# Reading a Nanobody Interface on an Iron-Transport Protein

A methionine sits where a helix gives way to a loop, and its long, flexible, greasy side chain helps form a patch that a binder can cover. Around it lie alanines and leucines from the helix, and a tyrosine, a glutamine and a leucine from a neighboring strand. The target is Fe2+ transport system protein A, from unclassified Rhodospirillaceae. The binder is a nanobody, a single antibody domain that reaches its target mainly through loops called CDRs. All structures and outcomes below are computed; nothing here has been measured in the laboratory.

Target sequence: MQNSQMEALTLADLGPGQSGCVVKVADDALGHNLAAMGLVRGATVSLNRTAPMGNPRIYAIKGYQLSLRNEDARKVLLRLS

Starting nanobody: QVQLVESGGGPVEAGGSLRLSCAASGRNADRYAYAWFRQAPGKEREFLSVLIWSFGITSIADSVKGRFTMSRDPAKITVYLQMNGLKPEDTAVYYCAAVAEEDAYYLGDPSSYDDWGQGTQVTVSS

Modelled complex:
Amino acid sequence: MQNSQMEALTLADLGPGQSGCVVKVADDALGHNLAAMGLVRGATVSLNRTAPMGNPRIYAIKGYQLSLRNEDARKVLLRLS
Amino acid sequence: QVQLVESGGGPVEAGGSLRLSCAASGRNADRYAYAWFRQAPGKEREFLSVLIWSFGITSIADSVKGRFTMSRDPAKITVYLQMNGLKPEDTAVYYCAAVAEEDAYYLGDPSSYDDWGQGTQVTVSS
Repeated sequence: MQNSQMEALTLADLGPGQSGCVVKVADDALGHNLAAMGLVRGATVSLNRTAPMGNPRIYAIKGYQLSLRNEDARKVLLRLS
Repeated sequence: QVQLVESGGGPVEAGGSLRLSCAASGRNADRYAYAWFRQAPGKEREFLSVLIWSFGITSIADSVKGRFTMSRDPAKITVYLQMNGLKPEDTAVYYCAAVAEEDAYYLGDPSSYDDWGQGTQVTVSS
């Protein structure tokens, strides 16, 4: 059943093992640098693991793992896959 | 533009550890992305890791995840590559590279970097 595509979800909302497709990254310096690391519209991203402290979290994108603090991850909009 | 000086390479036995350092100097060095690459004989440069200085964001290649970690010294413009569980296959020249954050694009690609260190040799023996 498909129902979450209409909700505004962020990268920080992923649960363990969940994947999402990037819809939008903020149009600022952070977003520019995330895009430079491959976090662009259409990219598939998953939560690899959560550190015991919960911040930063480790995300998987094609070919590498990305460590992001939760406040930065909240600026990346997703659609669940 | 920044000047980059790598250090910490050398011979090491399999299973051992090394920490590479890259000291950066230059105007606005705290506004650069810094990356580690390596090049084994006869191979192309391989992306290992990148750190976006102003945000503290890091990325590591899947090929070395769990063994290599990138970090920085917040008191000076220096980035590190901690290499654990070293294997003979890790033998290569290791390079530090940098590009201004405002000019960053496809940071896994060596051609995206404007400044390069001279490289430091890591040789892993059995």

Residues are numbered sequentially along each chain. The methionine is target Met37. In the starting model, binder CDR2 residues Val50, Ile52 and Ile57 rest against it, while Phe55 covers target Ala29 and Leu30. Backbone hydrogen bonds link binder Thr58, Ile60 and Asp62 to target Ser67, Gln65 and Gly63. In CDR3, the backbones of Glu101 and Ala104 bond to target His32, and that of Leu107 bonds to target Ala36. This design is the first baseline.

## 1. Ala104Thr and Tyr106Arg

This step makes two CDR3 mutations, Ala104Thr and Tyr106Arg. The pair is predicted to bind much worse, so the baseline stays. Before the change, the backbone of Ala104 bonds to target His32 and Tyr106 just grazes target Ala36. Afterwards the model finds no dependable placement for the binder. Arginine's charge probably suits the nonpolar Ala36 poorly, but the step cannot separate the two mutations.

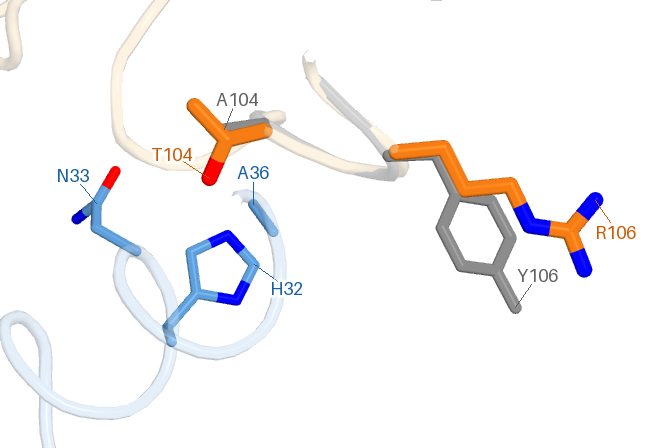
Ala104Thr and Tyr106Arg, laid onto the earlier design's pose, near target His32, Asn33 and Ala36; old side chains are gray, new ones orange and target residues blue. Each close-up shows one of several predicted models, with close polar atoms joined by dashes; the text follows the consensus of the predictions, so the two can differ.

## 2. Ile52Tyr and Leu107Ile

Here Ile52Tyr in CDR2 is paired with Leu107Ile in CDR3. The double mutant is expected to be a much weaker binder, and the baseline is kept. Ile52 had been nestled against target Asn33 and Met37, and Leu107 against Ala36, with a backbone bond to the same alanine. No trustworthy pose remains to show what replaces these contacts. Tyrosine's extra bulk at position 52 is a plausible cause, though an unproven one.

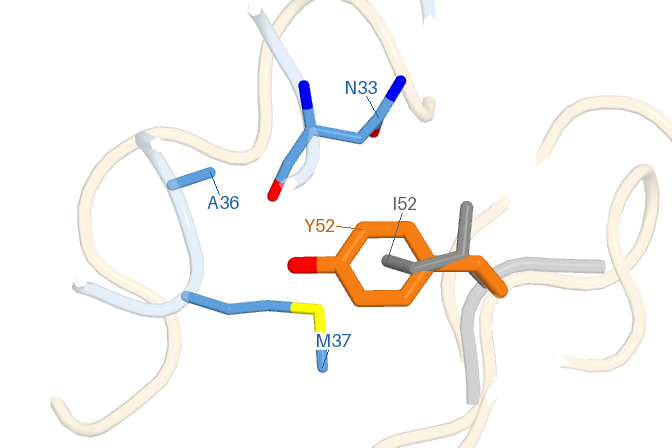
Ile52Tyr, laid onto the earlier design's pose, near target Asn33, Ala36 and Met37.

## 3. Tyr106Asn

A single CDR3 mutation, Tyr106Asn, is computed to be favorable, and the design carrying it becomes the new baseline. Asparagine is smaller than tyrosine and not aromatic, yet it still only grazes target Ala36. Elsewhere, binder Ile57 now also meets target Leu34. That added nonpolar contact may help, but the local change at position 106 is too small to explain the gain by itself.

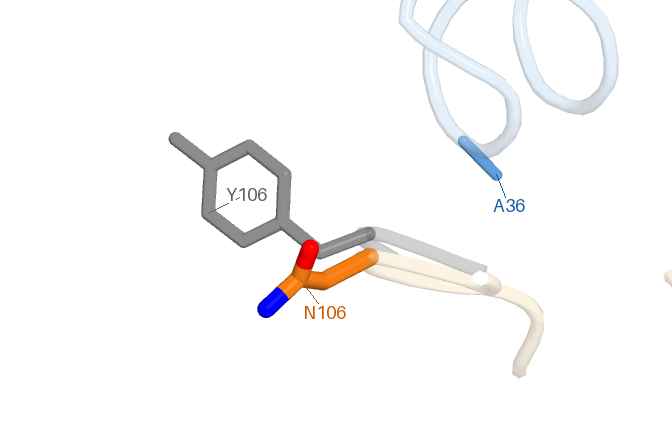
Tyr106Asn near target Ala36.

## 4. Ser59Thr and Leu107Lys

Ser59Thr in CDR2 and Leu107Lys in CDR3 are tried together, and the result is computed to be strongly unfavorable. The baseline does not move. In it, Ser59 lies against target Leu66, while Leu107 covers Ala36 and bonds to it backbone to backbone. The variant has no reliable pose. Lysine puts a positive charge where a nonpolar side chain had met an alanine, a likely problem, but the threonine cannot be cleared of blame.

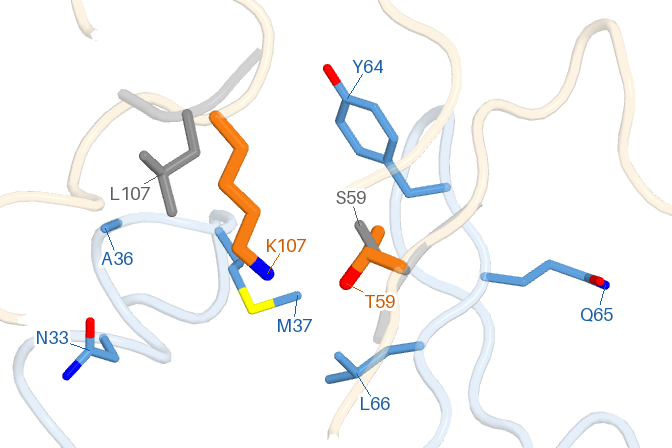
Leu107Lys and Ser59Thr, laid onto the earlier design's pose, near target Asn33, Ala36, Met37, Tyr64, Gln65 and Leu66.

## 5. Ser59Lys

Now position 59 changes alone, by Ser59Lys. The variant is predicted to bind much worse, and the baseline remains in place. Serine is small enough to sit against target Leu66; with lysine, the model no longer settles on a binding arrangement. A long, charged side chain is probably a poor match for that leucine. Because this is a single mutation, the predicted loss belongs to position 59.

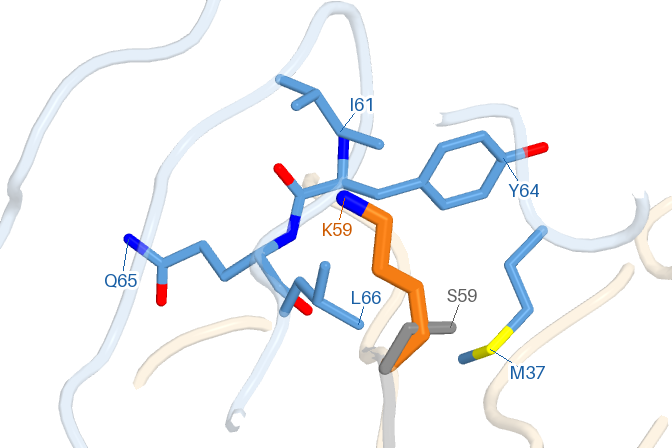
Ser59Lys, laid onto the earlier design's pose, near target Met37, Ile61, Tyr64, Gln65 and Leu66.

## 6. Trp53Pro, Asp103Gly and Asn106Tyr

This step combines Trp53Pro in CDR2 with Asp103Gly and Asn106Tyr in CDR3, the last restoring the original tyrosine. The triple mutant is expected to be a far weaker binder, so it is not carried forward. Trp53 had no lasting contact with the target, Asp103 only skimmed His32, and Asn106 only skimmed Ala36. With so little contact at stake, the loss may come from the loops themselves, since proline stiffens a backbone and glycine loosens it. The step does not show which mutation matters.

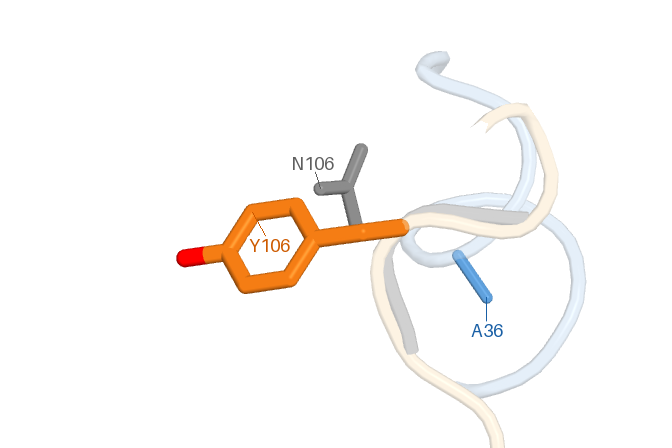
Asn106Tyr, laid onto the earlier design's pose, near target Ala36.

## 7. Leu107Val and Gly108Tyr

Two neighboring CDR3 residues change, by Leu107Val and Gly108Tyr. Together they are predicted to bind better, and they enter the baseline. Val107 keeps the backbone bond to target Ala36 and touches Met37 as well as Ala36. Gly108 had merely brushed target Tyr64; Tyr108 lies against both Met37 and Tyr64, and its side chain hydrogen-bonds to the backbone of Met37. Ser59 also gains a side-chain bond to the backbone of Gln65, while Val50 loses its firm contact with Met37. The new aromatic surface probably contributes, though the valine arrives with it.

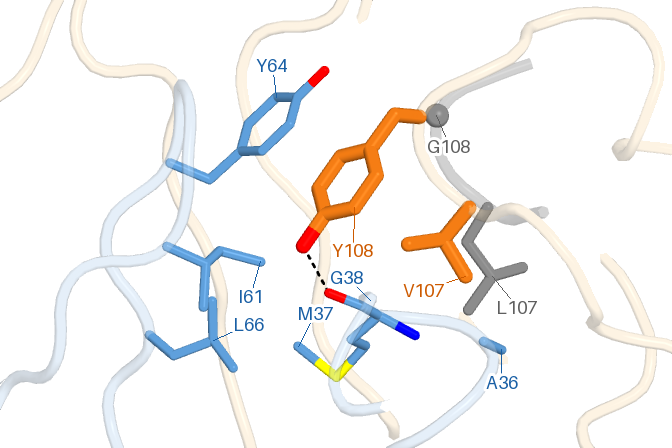
Leu107Val and Gly108Tyr near target Ala36, Met37, Gly38, Ile61, Tyr64 and Leu66.

## 8. Ala104His

With Ala104His alone, the design is computed to be strongly unfavorable, and the baseline holds. Ala104 offers target His32 a hydrogen bond from its backbone, which in principle any residue could supply. Even so, the histidine variant yields no convincing pose. The likeliest reason is size: histidine is much bulkier than alanine.

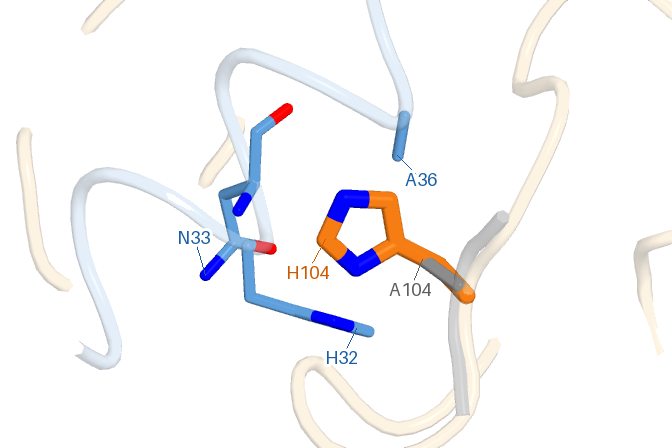
Ala104His, laid onto the earlier design's pose, near target His32, Asn33 and Ala36.

## 9. Gly56Asp, Glu102Arg and Tyr105Phe

Gly56Asp in CDR2 joins Glu102Arg and Tyr105Phe in CDR3. The trio is expected to be a stronger binder and becomes the baseline. The contacts do not say why. Position 56 has no steady contact before or after, and residue 102 keeps its backbone bond to target His32 despite the reversed charge. Phe105 skims Ala35 as well as Ala36, and Ser59 gives up its bond to Gln65. The gain belongs to the group, not to any one member.

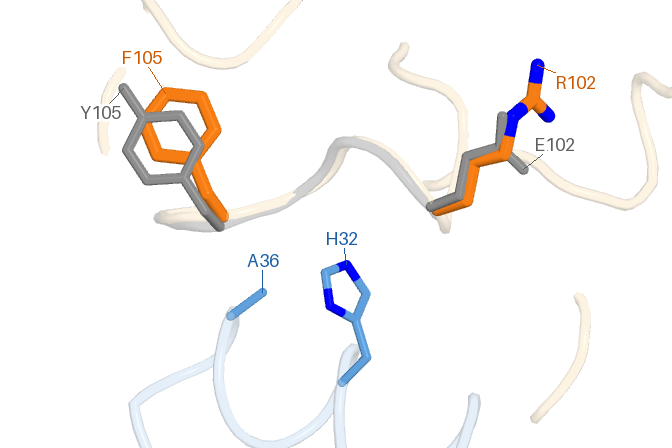
Glu102Arg and Tyr105Phe near target His32 and Ala36.

## 10. Glu101Ser

Glu101Ser, a single CDR3 mutation, is predicted to bind about as well as the baseline, which therefore stays as it is. The backbone bond made by residue 101 shifts from target His32 to the adjacent Asn33. Since the backbone makes the bond in both cases, swapping glutamate for the small, polar serine plausibly costs little.

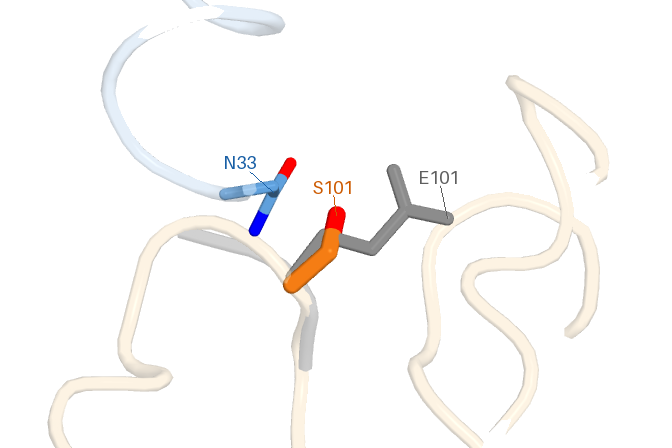
Glu101Ser near target Asn33.

## 11. Asn106Glu and Tyr108Arg

Asn106Glu and Tyr108Arg put two charged residues into CDR3. This pair is predicted to bind much worse, and the baseline is unchanged. Tyr108 had covered target Met37 and Tyr64 and bonded to the backbone of Met37; Asn106 had only skimmed Ala36. The model offers no dependable pose for the variant. Replacing an aromatic ring with a charged chain beside Met37 is a reasonable suspect, but glutamate at 106 may share the blame.

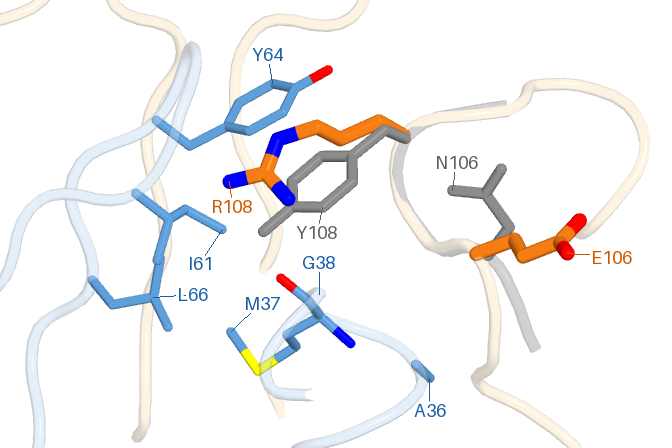
Tyr108Arg and Asn106Glu, laid onto the earlier design's pose, near target Ala36, Met37, Gly38, Ile61, Tyr64 and Leu66.

## 12. Ser59Gly and Tyr108Asn

Ser59Gly and Tyr108Asn both shorten side chains. The double mutant is expected to be a weaker binder, and the baseline is retained. This time a pose survives, so the losses are visible: Asn108 has no lasting contact with the target, and Gly59 only grazes Met37, Tyr64, Gln65 and Leu66. Asparagine is smaller than tyrosine and lacks its ring, which probably explains the empty space at 108. The share owed to glycine is unknown.

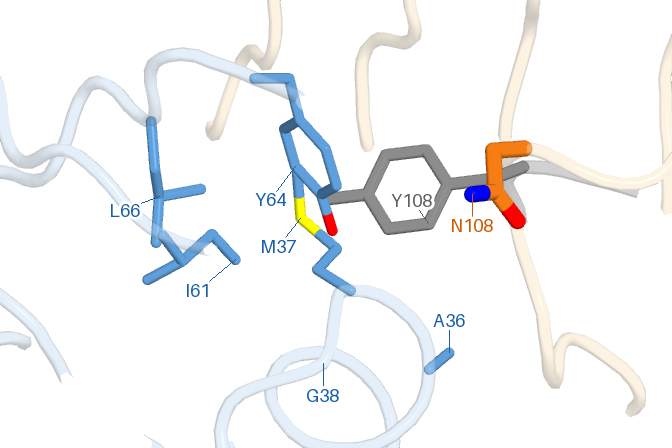
Tyr108Asn near target Ala36, Met37, Gly38, Ile61, Tyr64 and Leu66.

## 13. Glu101Arg

Position 101 changes again, by Glu101Arg, and the result is computed to be strongly unfavorable. The baseline stands. Arg101 reaches target Ala29 and Asn33, but the backbone bonds from residues 101 and 102 to His32 both disappear. Arginine's long, charged side chain may pull this stretch of loop out of place. More side-chain contact does not guarantee a better prediction.

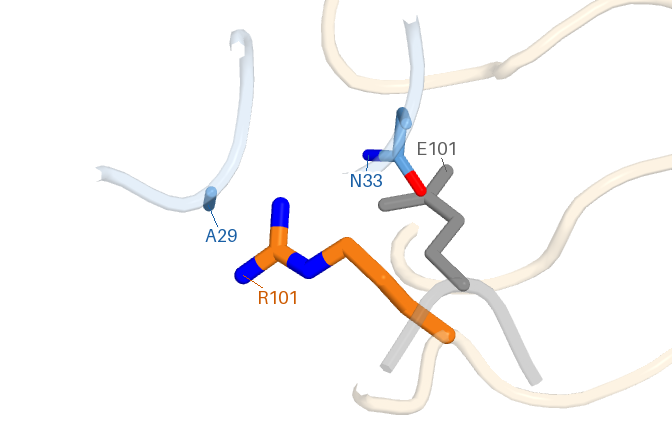
Glu101Arg near target Ala29 and Asn33.

## 14. Thr58Val and Glu101Leu

Thr58Val in CDR2 and Glu101Leu in CDR3 form the next pair, which is expected to be a much weaker binder. Neither is carried forward. In the baseline, Thr58 bonds backbone to backbone with target Ser67, and the backbone of Glu101 bonds to His32. No reliable pose shows whether either bond survives. Both mutations replace a polar side chain with a nonpolar one, which may be unwelcome here, but the step cannot say at which position.

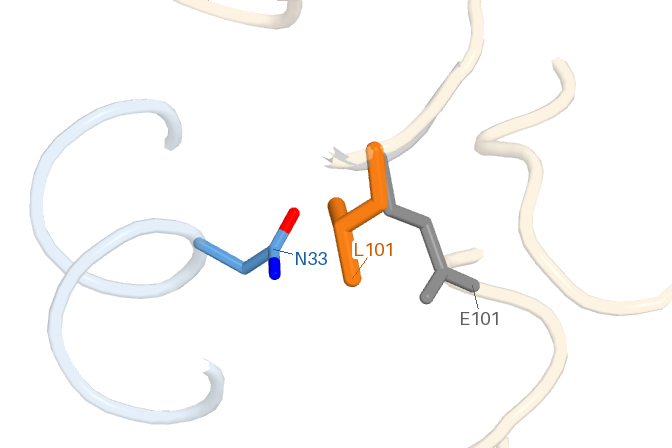
Glu101Leu, laid onto the earlier design's pose, near target Asn33.

## 15. Val50Ser and Phe105Tyr

Val50Ser is combined with Phe105Tyr, which restores an earlier residue. The outcome is predicted to be about level with the baseline, so the baseline does not change. Ser50 grazes target Met37 much as valine did, and Tyr105 skims Ala35 and Ala36 just as phenylalanine did. Ser59 comes to rest against Met37. With such light contacts at both positions, a small net effect is unsurprising.

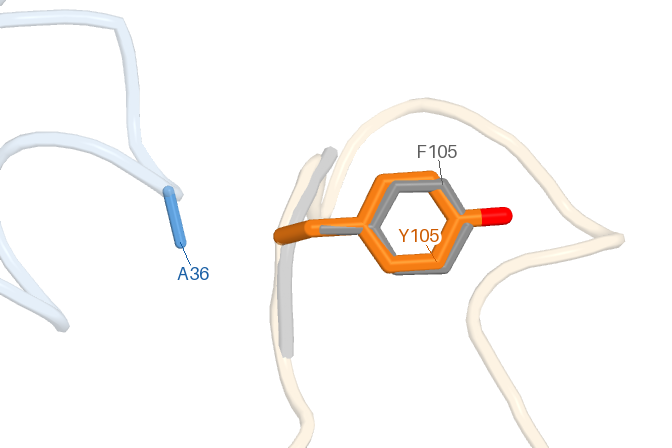
Phe105Tyr near target Ala36.

## 16. Phe55Trp

Phe55Trp exchanges one aromatic residue for a larger one in CDR2. It is predicted to bind much worse, and the baseline persists. On contacts alone this is puzzling: Trp55 still covers target Ala29 and Leu30, adds Asn33, and Ser59 regains its bond to the backbone of Gln65. The extra bulk may strain the fit, but the listed contacts do not show it.

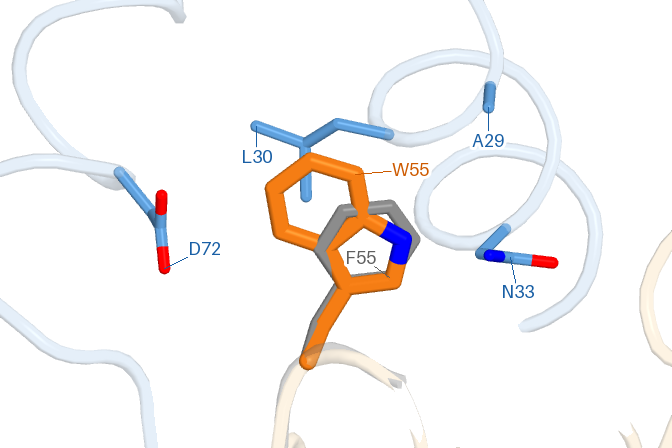
Phe55Trp near target Ala29, Leu30, Asn33 and Asp72.

## 17. Ala104His, on the current baseline

Ala104His returns, now alongside the mutations adopted since it was first tried. It is again computed to be strongly unfavorable, and the baseline is kept. Ala104 still bonds through its backbone to target His32, and the histidine variant still lacks a trustworthy pose. The changed surroundings do not rescue it, which fits the idea that the bulkier side chain is poorly accommodated.

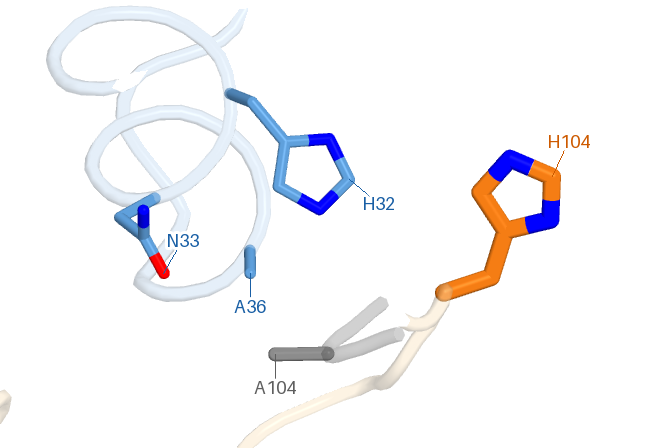
Ala104His, laid onto the earlier design's pose, near target His32, Asn33 and Ala36.

## 18. Ile57Val, Ser59Arg and Ala104Gly

Ile57Val and Ser59Arg in CDR2 are joined by Ala104Gly in CDR3. The triple mutant is expected to be a far weaker binder, leaving the baseline as it was. Ile57 had spanned target Leu34, Met37 and Leu68, Ser59 had met Leu66, and the backbone of Ala104 had bonded to His32. The model loses its confident placement. Arg59 brings a long, charged chain to Leu66, as lysine did, and is a likely contributor; the other two cannot be judged separately.

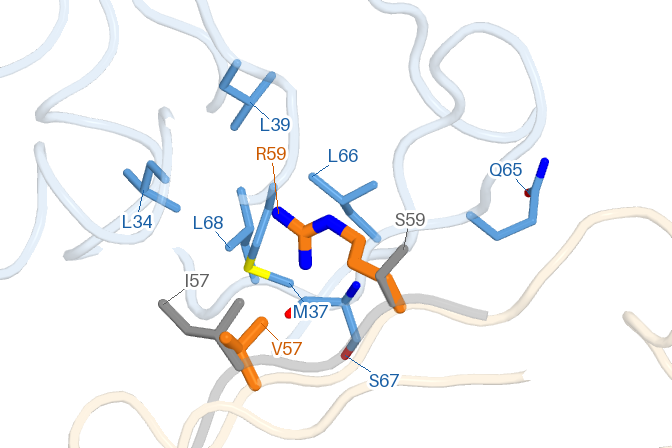
Ile57Val and Ser59Arg, laid onto the earlier design's pose, near target Leu34, Met37, Leu39, Gln65, Leu66, Ser67 and Leu68.

## The final design

The best design is the baseline set at step 9. It differs from the start by Gly56Asp, Glu102Arg, Tyr105Phe, Tyr106Asn, Leu107Val and Gly108Tyr, and is predicted to bind much better than the starting nanobody.

Final nanobody: QVQLVESGGGPVEAGGSLRLSCAASGRNADRYAYAWFRQAPGKEREFLSVLIWSFDITSIADSVKGRFTMSRDPAKITVYLQMNGLKPEDTAVYYCAAVAERDAFNVYDPSSYDDWGQGTQVTVSS

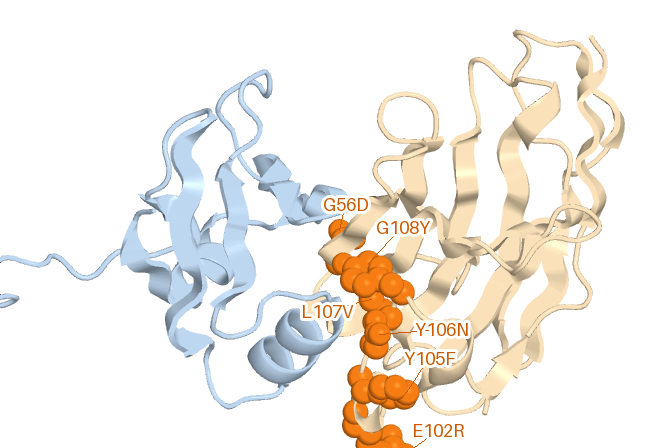
The whole final complex, with the target pale blue, the binder pale orange and the side chains that differ from the start shown as orange spheres.

## What this target wants from a binder

The predictions favor a nonpolar CDR2 face against the target's helix. Ile52 meets Asn33 and Met37, Phe55 covers Ala29 and Leu30, and Ile57 spans Leu34, Met37 and Leu68. Phenylalanine is clearly preferred to tryptophan at 55. Tyrosine at 52 and valine at 57 appear only in losing combinations, so doubt remains about each.

Beside this face, the backbones of binder Thr58, Ile60 and Asp62 pair with target Ser67, Gln65 and Gly63. Between them, position 59 favors a small serine against Leu66. Lysine fails there alone, arginine fails in company, and threonine and glycine are untested by themselves.

In CDR3, the backbones of residues 101, 102 and 104 bond to His32. Position 101 accepts glutamate or serine but not arginine, and position 104 favors alanine over histidine. Asparagine is preferred to tyrosine at 106 in the one direct comparison. A modest nonpolar residue at 107, against Ala36 and Met37, and a tyrosine at 108, across Met37 and Tyr64, are favored as a pair.

What the predictions advise against is long, charged side chains at positions 59 and 101, and probably at 107 and 108, and extra bulk at 55 and 104. Positions 50 and 105 touch the target lightly and seem more forgiving, at least when changed together to serine and tyrosine.